# Mutational analysis of a minibinder against a Paenibacillus condensation domain-containing protein

An exposed histidine marks the site on this target, a condensation domain-containing protein from Paenibacillus. It lies on a set of β-strands, with two phenylalanines and a short loop nearby. The binder is a miniprotein of 78 residues. All structures and binding effects described here are computed predictions, not laboratory measurements.

Target sequence: MEPESGAYFQQASFDQKGSFDVEIFRKSLDVLTQRHEALRTNFHMFETGHSQEPLQIVFRRKDSDLSFQDIREMQEAEQQAYIQAFKQEDQARGFNLGTDALMRVQVLQTHEETYHLVWSFHHIVMDGWCLSLVTGEVFGTYFALLEQKQPELAAITPYGQYIEWLERQDERA

Starting binder sequence: MIVILSLKNMEKLMKLKDEYAKGHSREEMVERIRNNPSIWELLYDEDMSEEEKEEFRRRNSIGLASWLIFILGEELNQ

Computed backbone of the complex, before any changes:
């Protein structure tokens, strides 16, 4: 049984001021995605005989989910209303565990050198992490790539905990 | 159950969309997918022996077929 996406949906947003290279940022997200199996994983429940079985599908490669919109032509009040509606629609959409990338980053350029980032993820991919560690890795890689340097990256912990995660959620019920 | 995939050709998998739209039941589609060698060739991991391929199909046929039907159903609703 898939958990409700609303209960496990998280969204953070913030402004990035100054120049921002969206294509370098995409490369940094791709580095994160290739390092972390959870970001390349989908989940499905299927029936065999009289029981349901969980299936965890790990792709060897997958592109990061990054989008970009330029909204500079909107007036300030219109921008703010658009951003709020955008976040609400993003939350209402949630995540489909069987089909979606379970983390997405959406970038809205509001001014010449101001970008609003909306960072959404399903809790299943962040068990054992926090958002500050993820954003730290992504921005650390981003700035290293801007300077054509090698990012400093911690060792990878294999991801394979969907069944354990489901069991912990059932204990709360 | 954990399955590692190298999905090689999404366009070929989307051809199942046409067969799914022909009004087959879910059970019929599961059997058609399980028995289609061309689908399995797109799902095998790198460097699998024929024995590994047979075991992969044996273990994963129901779950992967179910998942493929699920993702095709999501595509049809868009």
């Amino acid at each position: 049984m898939e958990p409700e996406s609303g209960a496990y949906f998280q969204q953070a947003s913030f402004d990035q001021k100054g120049s921002f290279d969206v294509e370098i940022f995409r490369k940094s997200l791709d580095v994160l995605t290739q390092r972390h199996e959870a970001l390349r994983t989908n989940f499905h429940m299927f029936e065999t005989g009289h029981s349901q079985e969980p299936l965890q599908i790990v792709f060897r490669r997958k592109d990061s989910d990054l989008s970009f919109q330029d909204i500079r032509e909107m007036q300030e009040a219109e921008q703010q209303a658009y951003i709020q509606a955008f976040k609400q629609e993003d939350q209402a959409r949630g995540f489909n565990l069987g089909t979606d990338a379970l983390m997405r980053v959406q970038v809205l350029q509001t001014h010449e050198e101001t970008y609003h980032l909306v960072w959404s993820f399903h809790h299943i991919v962040m068990d054992g992490w926090c958002l500050s560690l993820v954003t730290g890795e992504v921005f650390g890689t981003y700035f290293a790539l801007l300077e054509q340097k090698q990012p400093e990256l911690a060792a990878i912990t294999p991801y394979g905990q969907y069944i354990e995660w489901l069991e912990r959620q059932d204990e709360r019920a | 159950m954990i399955v590692i995939l190298s999905l090689k050709n999404m366009e070929k998998l989307m051809k199942l969309k046409d067969e799914y739209a022909k009004g087959h039941s879910r059970e019929e589609m599961v059997e058609r997918i399980r028995n289609n060698p061309s689908i399995w060739e797109l799902l095998y991991d790198e460097d699998m022996s024929e024995e590994e391929k047979e075991e992969f199909r044996r273990r994963n046929s129901i779950g992967l077929a179910s998942w493929l039907i699920f993702i095709l159903g999501e595509e049809l609703n868009q």

In the starting model, the binder's first strand pairs with a target strand through backbone hydrogen bonds, from binder Met1, Val3 and Leu5 to target Pro54, Gln56, Val58 and Arg60. Binder helix 4 places Ser66, Trp67 and Phe70 against the target histidine, His44, and reaches the target loop containing Asn96, Gly98 and Thr99. Each mutant is made from, and compared with, the template, meaning the best design up to that point.

## Helix 4 at the target histidine and its neighbouring loop

S66L+E74N replaces binder Ser66, which hydrogen-bonds to target His44, and binder Glu74, which rests on target Thr99. Against the target, this mutant is predicted to perform far worse than the template. It has no reliable bound structure from which to read new contacts. Leucine is bulkier than serine and cannot make its side-chain hydrogen bond, a plausible cause, although the two mutations are not separated.

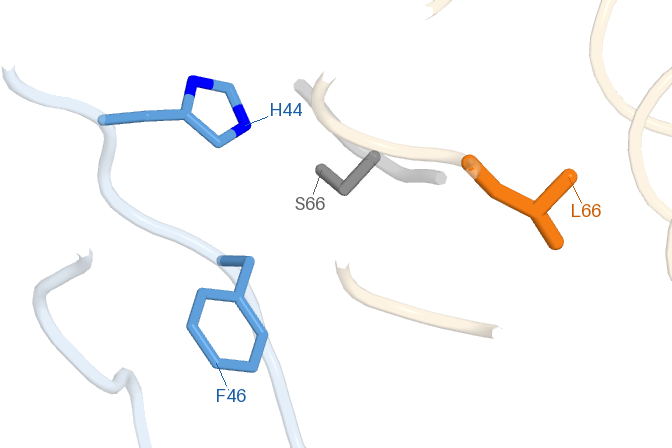
S66L is shown near target His44 and Phe46, with the old side chain in gray, the new one in orange and target residues in blue. Each close-up shows one of several predicted models, with close polar atoms joined by dashes; the text follows the consensus of the predictions, so the two can differ.

E74I alone puts a branched hydrocarbon in place of the glutamate that touches target Thr99. The prediction classes it as affinity-reducing. Binder Ile74 finds no stable partner, and contacts disappear elsewhere: the hydrogen bonds from binder Met1 to target Pro54 and from binder Trp67 to target Gly98, and the packing of binder Phe70 against target Asn96. Glutamate may suit this polar loop better and help seat the helix.

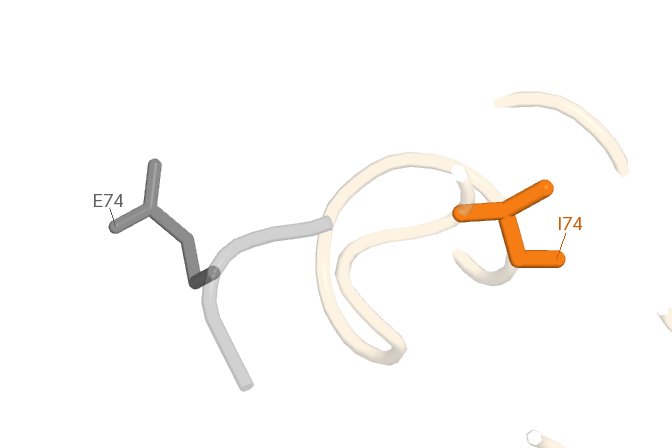
E74I is shown with no target residue near enough to be drawn.

F70S+I71Y changes binder Phe70, which covers target His44, Asn96, Gly98 and Thr99, and binder Ile71, which also meets that threonine. The pair greatly weakens predicted binding, and the binder can no longer be placed with confidence. Serine probably cannot replace a ring that spans the histidine and the loop, though the larger tyrosine may contribute too.

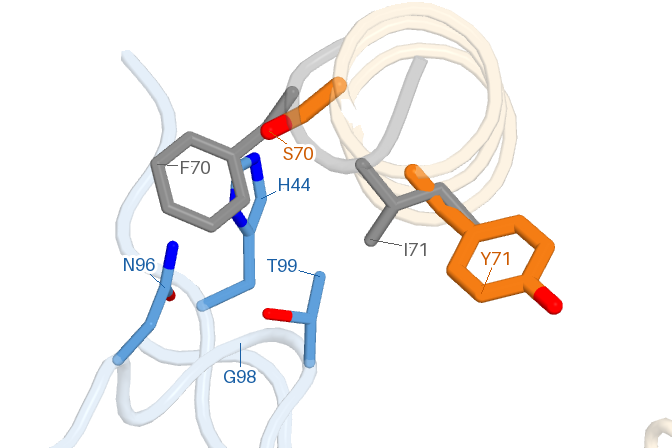
F70S+I71Y is shown with target His44, Asn96, Gly98 and Thr99.

## The target phenylalanines

L7E introduces a negative charge in binder helix 1, where Leu7 lies against target Phe59. Relative to the template, still the starting design, the computed result is worse. No dependable complex emerges. In this template, exchanging a nonpolar contact with the ring for a carboxylate may cost more than it returns.

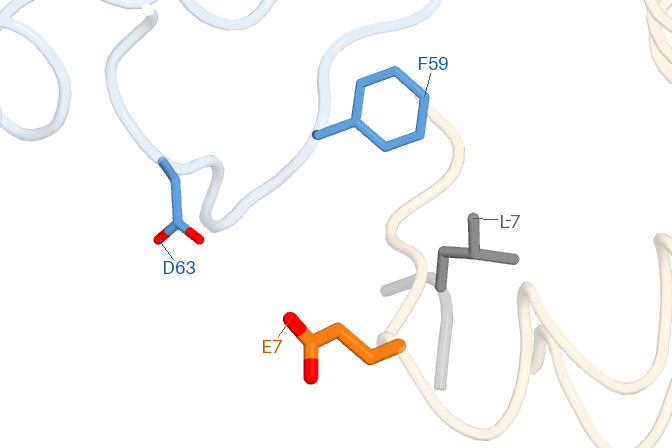
L7E is overlaid on the template's pose beside target Phe59 and Asp63.

I62A shortens the helix 4 side chain that leans on target Phe46. Introducing it increases the binder's predicted affinity, and this mutant becomes the template. Binder Ala62 only grazes the ring, but other contacts rearrange. Binder Met10 meets target Phe59, binder Arg59 forms a salt bridge with target Glu53, and binder Glu74 hydrogen-bonds to target Asn96. Meanwhile, binder Met1 and Leu7 leave target Leu55 and Phe59, respectively, and binder Asp45 loses its salt bridge to target Arg60. The benefit likely comes from this resettling more than from any contact made by alanine.

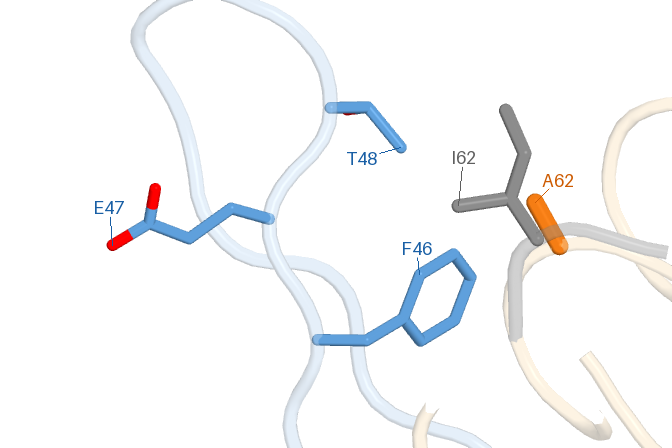
I62A is shown with target Phe46, Glu47 and Thr48.

## The paired strand and its flanks

I2M+L42Y alters binder Ile2, a strand residue packed against target Gln56, and binder Leu42, a loop residue that just reaches target Arg60. In this mutant, modelled binding is sharply diminished, with no well-defined pose. Methionine favors a strand less than β-branched isoleucine does, but the loss could equally come from the tyrosine.

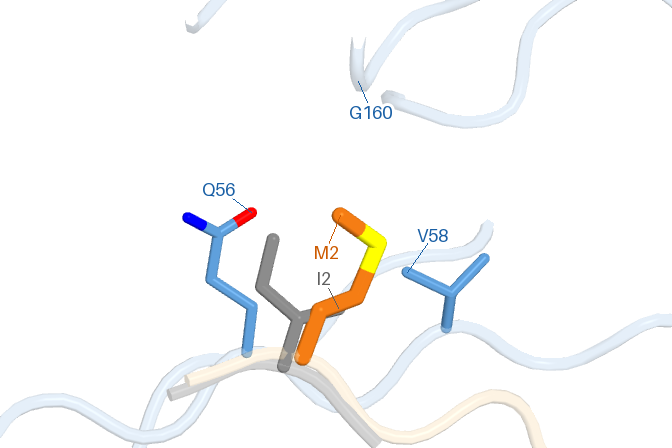
I2M is shown with target Gln56, Val58 and Gly160.

L7D replaces binder Leu7, which has no persistent target contact in the I62A template. The mutant is predicted to perform far worse than that template, and its placement is uncertain. The contacts do not explain the loss.

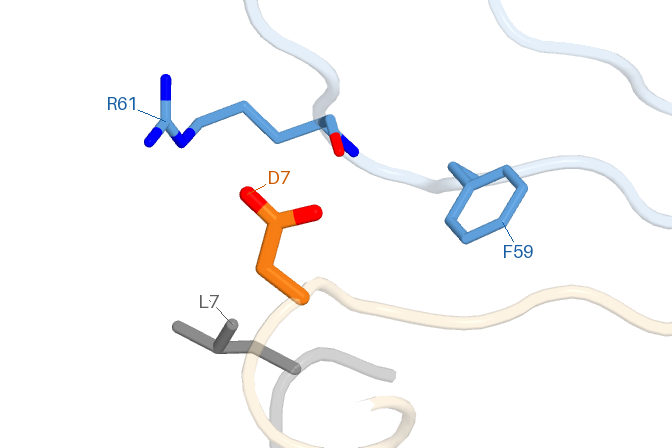
L7D is shown with target Phe59 and Arg61.

L42R+S66A puts a positive charge at binder position 42, on the fringe of target Arg60, and removes the binder hydroxyl that bonds to target His44. The pair is classed as strongly affinity-reducing in the prediction. No trustworthy pose results. Repulsion between the arginines and loss of the hydrogen bond are both reasonable explanations, and this mutant cannot distinguish them.

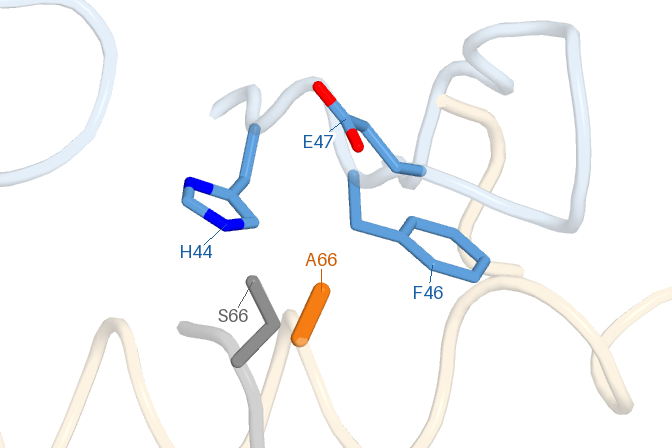
S66A is overlaid on the template's pose near target His44, Phe46 and Glu47.

I2M+L7D combines the strand mutation beside target Gln56 with aspartate in place of binder Leu7, which lacks a steady partner. The combination greatly weakens computed binding and leaves the complex unresolved. Because L7D alone is also very costly in this template, the result says little about methionine.

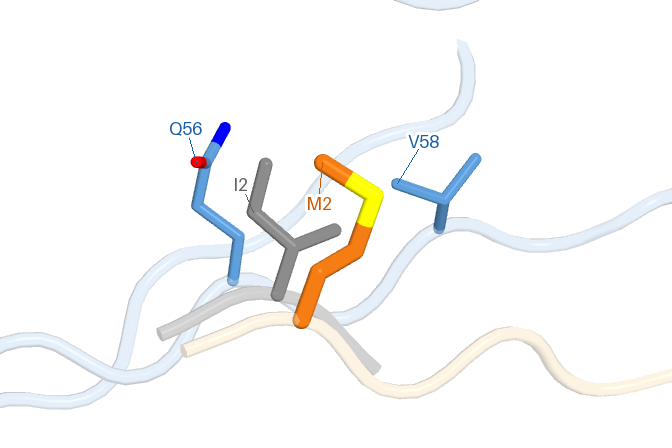
I2M is shown with target Gln56 and Val58.

M1E+R59Y changes binder Met1, which now touches target Phe46 while pairing with the backbone of target Pro54 and Gln56, and binder Arg59, the salt-bridge partner of target Glu53. Compared with the template, the predicted result is far worse. The binder adopts no convincing pose. The pair removes a positive charge and adds a negative one near a target glutamate, which is probably unfavorable, although neither mutation is tested alone.

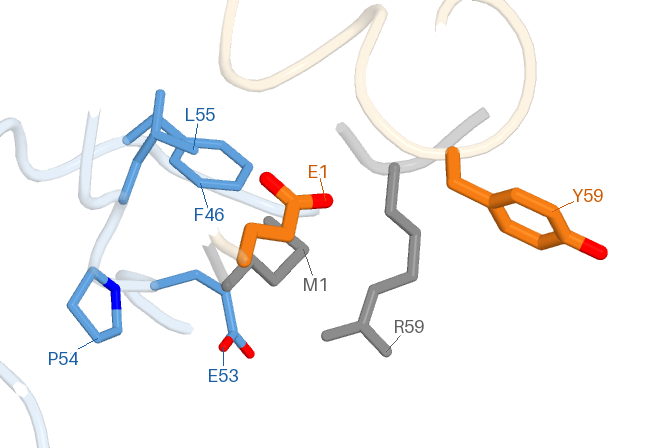
M1E+R59Y is shown with target Phe46, Glu53, Pro54 and Leu55.

L42Y alone places an aromatic ring at the binder loop position that brushes target Arg60. Introducing it decreases predicted affinity by a large margin, and no reliable complex forms. So slight an original contact does not account for the effect. The result does show that the earlier I2M+L42Y loss need not involve methionine.

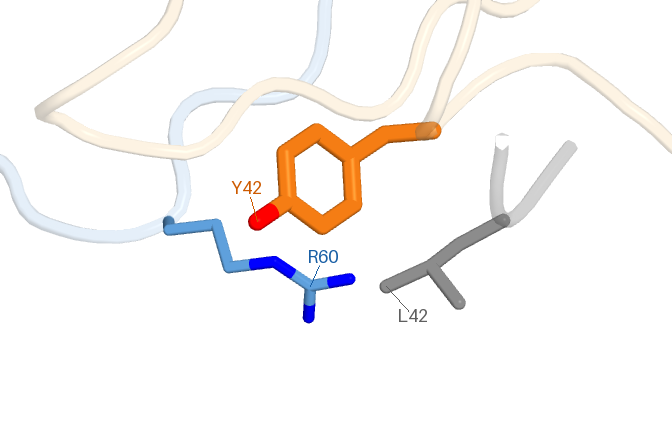
L42Y is overlaid on the template's pose next to target Arg60.

## The N-terminal part of helix 4

N60I+A62I replaces binder Asn60, in marginal contact with target Leu55, and restores isoleucine at binder position 62, where alanine skims target Phe46. Predicted binding is greatly enhanced, and the mutant becomes the template. Binder Ile62 packs against target Phe46 and Thr48, and binder Met1 gains a contact with target Glu53, while binder Ile60 still only brushes target Leu55.

Since position 62 has reverted, this template differs from the starting design by N60I alone, so the net gain over the start belongs to that mutation. Its direct contacts do not explain why. Isoleucine may stabilize the helix or adjust how it sits on the target.

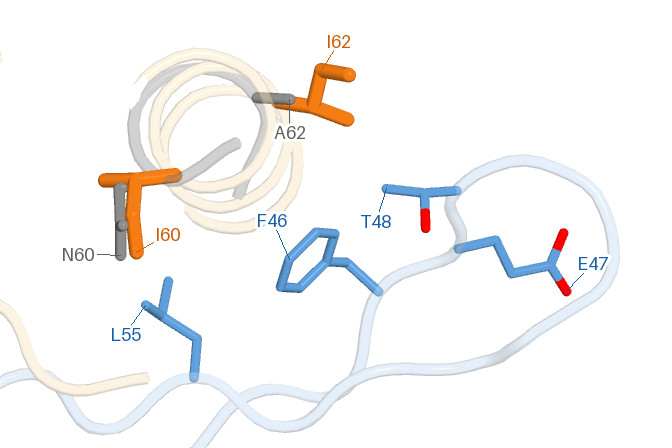
N60I+A62I is shown with target Phe46, Glu47, Thr48 and Leu55.

## Side chains of the strand and the face of helix 4

V3Y+F70M enlarges binder Val3, which pairs with target Gln56 and Val58 and touches target Ile57, and replaces the binder ring spanning target His44 and the adjacent loop. This mutant is predicted to perform far worse than the template. Binder Tyr3 keeps the backbone bonds but lies against target Leu55 instead. Binder Met70 retains target His44 and Gly98 and loses Asn96 and Thr99. Elsewhere, binder Leu5 gains target Phe59 and binder Met1 releases target Glu53. Reduced coverage of the loop or a poorer fit of the tyrosine could be responsible, even with the strand pairing intact.

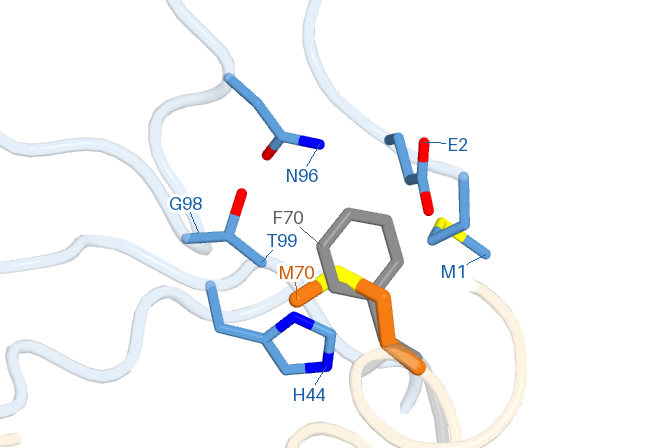
F70M is shown with target residues including His44, Asn96, Gly98 and Thr99.

I4V+L5E trims binder Ile4, which rests on target Arg60, and adds a charge at binder Leu5, which touches target Ile57 and pairs with target Val58 and Arg60. The computed classification is strongly affinity-reducing, with no credible bound arrangement. A carboxylate on a nonpolar patch seems more disruptive than the conservative change to valine, but that assignment is an inference.

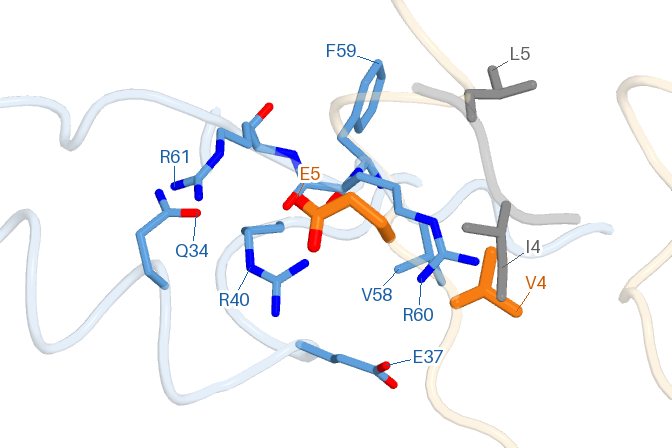
I4V+L5E is overlaid on the template's pose near target residues including Val58, Phe59, Arg60 and Arg61.

S66D+E74A changes two polar residues of the binder: Ser66, bonded to target His44, and Glu74, bonded to target Asn96 and touching target Thr99. The pair severely weakens modelled binding, and the pose becomes uncertain. Alanine cannot keep the bond to the loop, and aspartate may fit poorly where a small neutral hydroxyl sits.

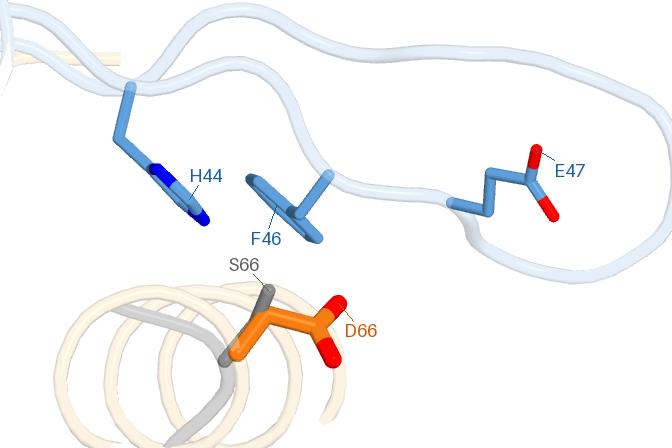
S66D is overlaid on the template's pose near target His44, Phe46 and Glu47.

I4R+S66H substitutes larger side chains for binder Ile4, next to target Arg60, and binder Ser66, the partner of target His44. Against the template, the prediction is far worse. Binder Arg4 forms a salt bridge with target Glu37 and lies along target Val58 and Arg60, but binder His66 makes only a glancing contact with the target histidine, and binder Met1 leaves target Glu53. The lost hydrogen bond is a likely factor, consistent with every other mutant at position 66, although each carries a second mutation.

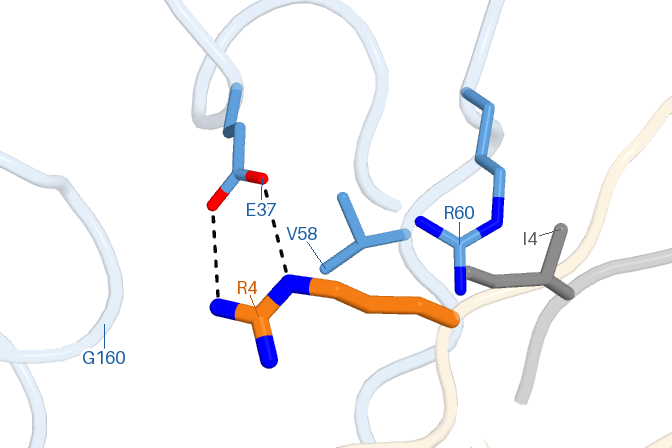
I4R is shown with target Glu37, Val58, Arg60 and Gly160.

## The arginine loop of the target

L7D+L42Y is made in the N60I template, where binder Leu7 lightly touches target Arg61 and binder Leu42 has no lasting target contact. Introducing the pair increases predicted affinity, and both mutations are kept. Binder Asp7 forms a salt bridge with target Arg61, while binder Tyr42 just reaches target Arg60. Binder Ile2 gains target Gly160, binder Asp45 bridges to target Arg168, and binder Leu64 meets target Leu55. Binder Met1 loses target Glu53.

Each of these mutations alone is strongly unfavorable in the I62A template. The N60I template may position the aspartate to use the nearby arginine, or the two mutations may depend on each other. Neither is tested singly in this template, so the credit stays with the pair.

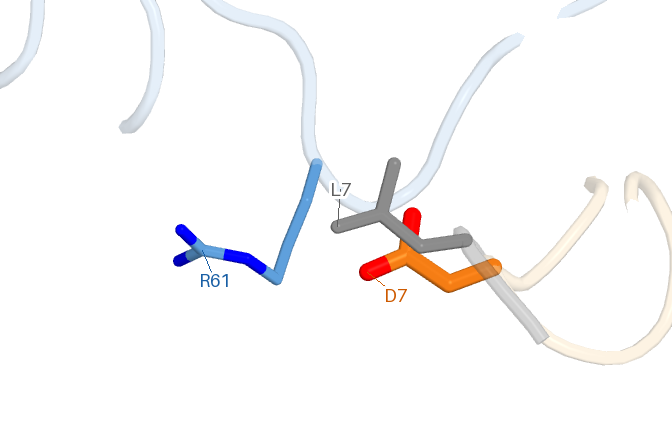
L7D is shown with target Arg61.

## The complete interface

The best design overall is L7D+L42Y+N60I. It is predicted to bind far better than the starting design, and its interface is modelled with confidence.

Final binder sequence: MIVILSDKNMEKLMKLKDEYAKGHSREEMVERIRNNPSIWEYLYDEDMSEEEKEEFRRRISIGLASWLIFILGEELNQ

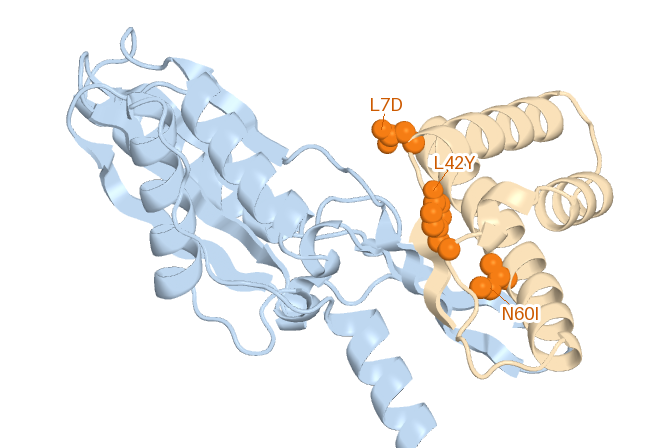
The final complex is shown with the target in pale blue, the binder in pale orange and the side chains that differ from the start as orange spheres.

The predictions favor a binder strand whose positions 1, 3 and 5 pair with the target backbone between Pro54 and Arg60. Its preferred side chains are nonpolar, with binder Val3 and Leu5 against target Ile57 and isoleucines retained at positions 2 and 4. On helix 4, they favor a small hydroxyl at position 66 for target His44, and large aromatic rings at 67 and 70 to cover that histidine and the nearby loop, although Trp67 is never varied. Binder Met10, Ile62 and Leu64 add nonpolar packing on target Phe59, Phe46 and Leu55, respectively, and isoleucine is preferred to asparagine at position 60 despite little direct contact.

Around the rim, the favored design matches polar partners: binder Asp7 with target Arg61, binder Asp45 with target Arg168, binder Arg59 with target Glu53, and binder Glu74 with target Asn96. The predictions disfavor isoleucine at position 74 and, on the evidence of double mutants, replacing Ser66 or Phe70, enlarging Val3, or placing glutamate at position 1 or 5. Binder Asp7 and Tyr42 are favored only as a pair in the template carrying Ile60 and Ile62, so their value needs reassessing whenever the surrounding design changes.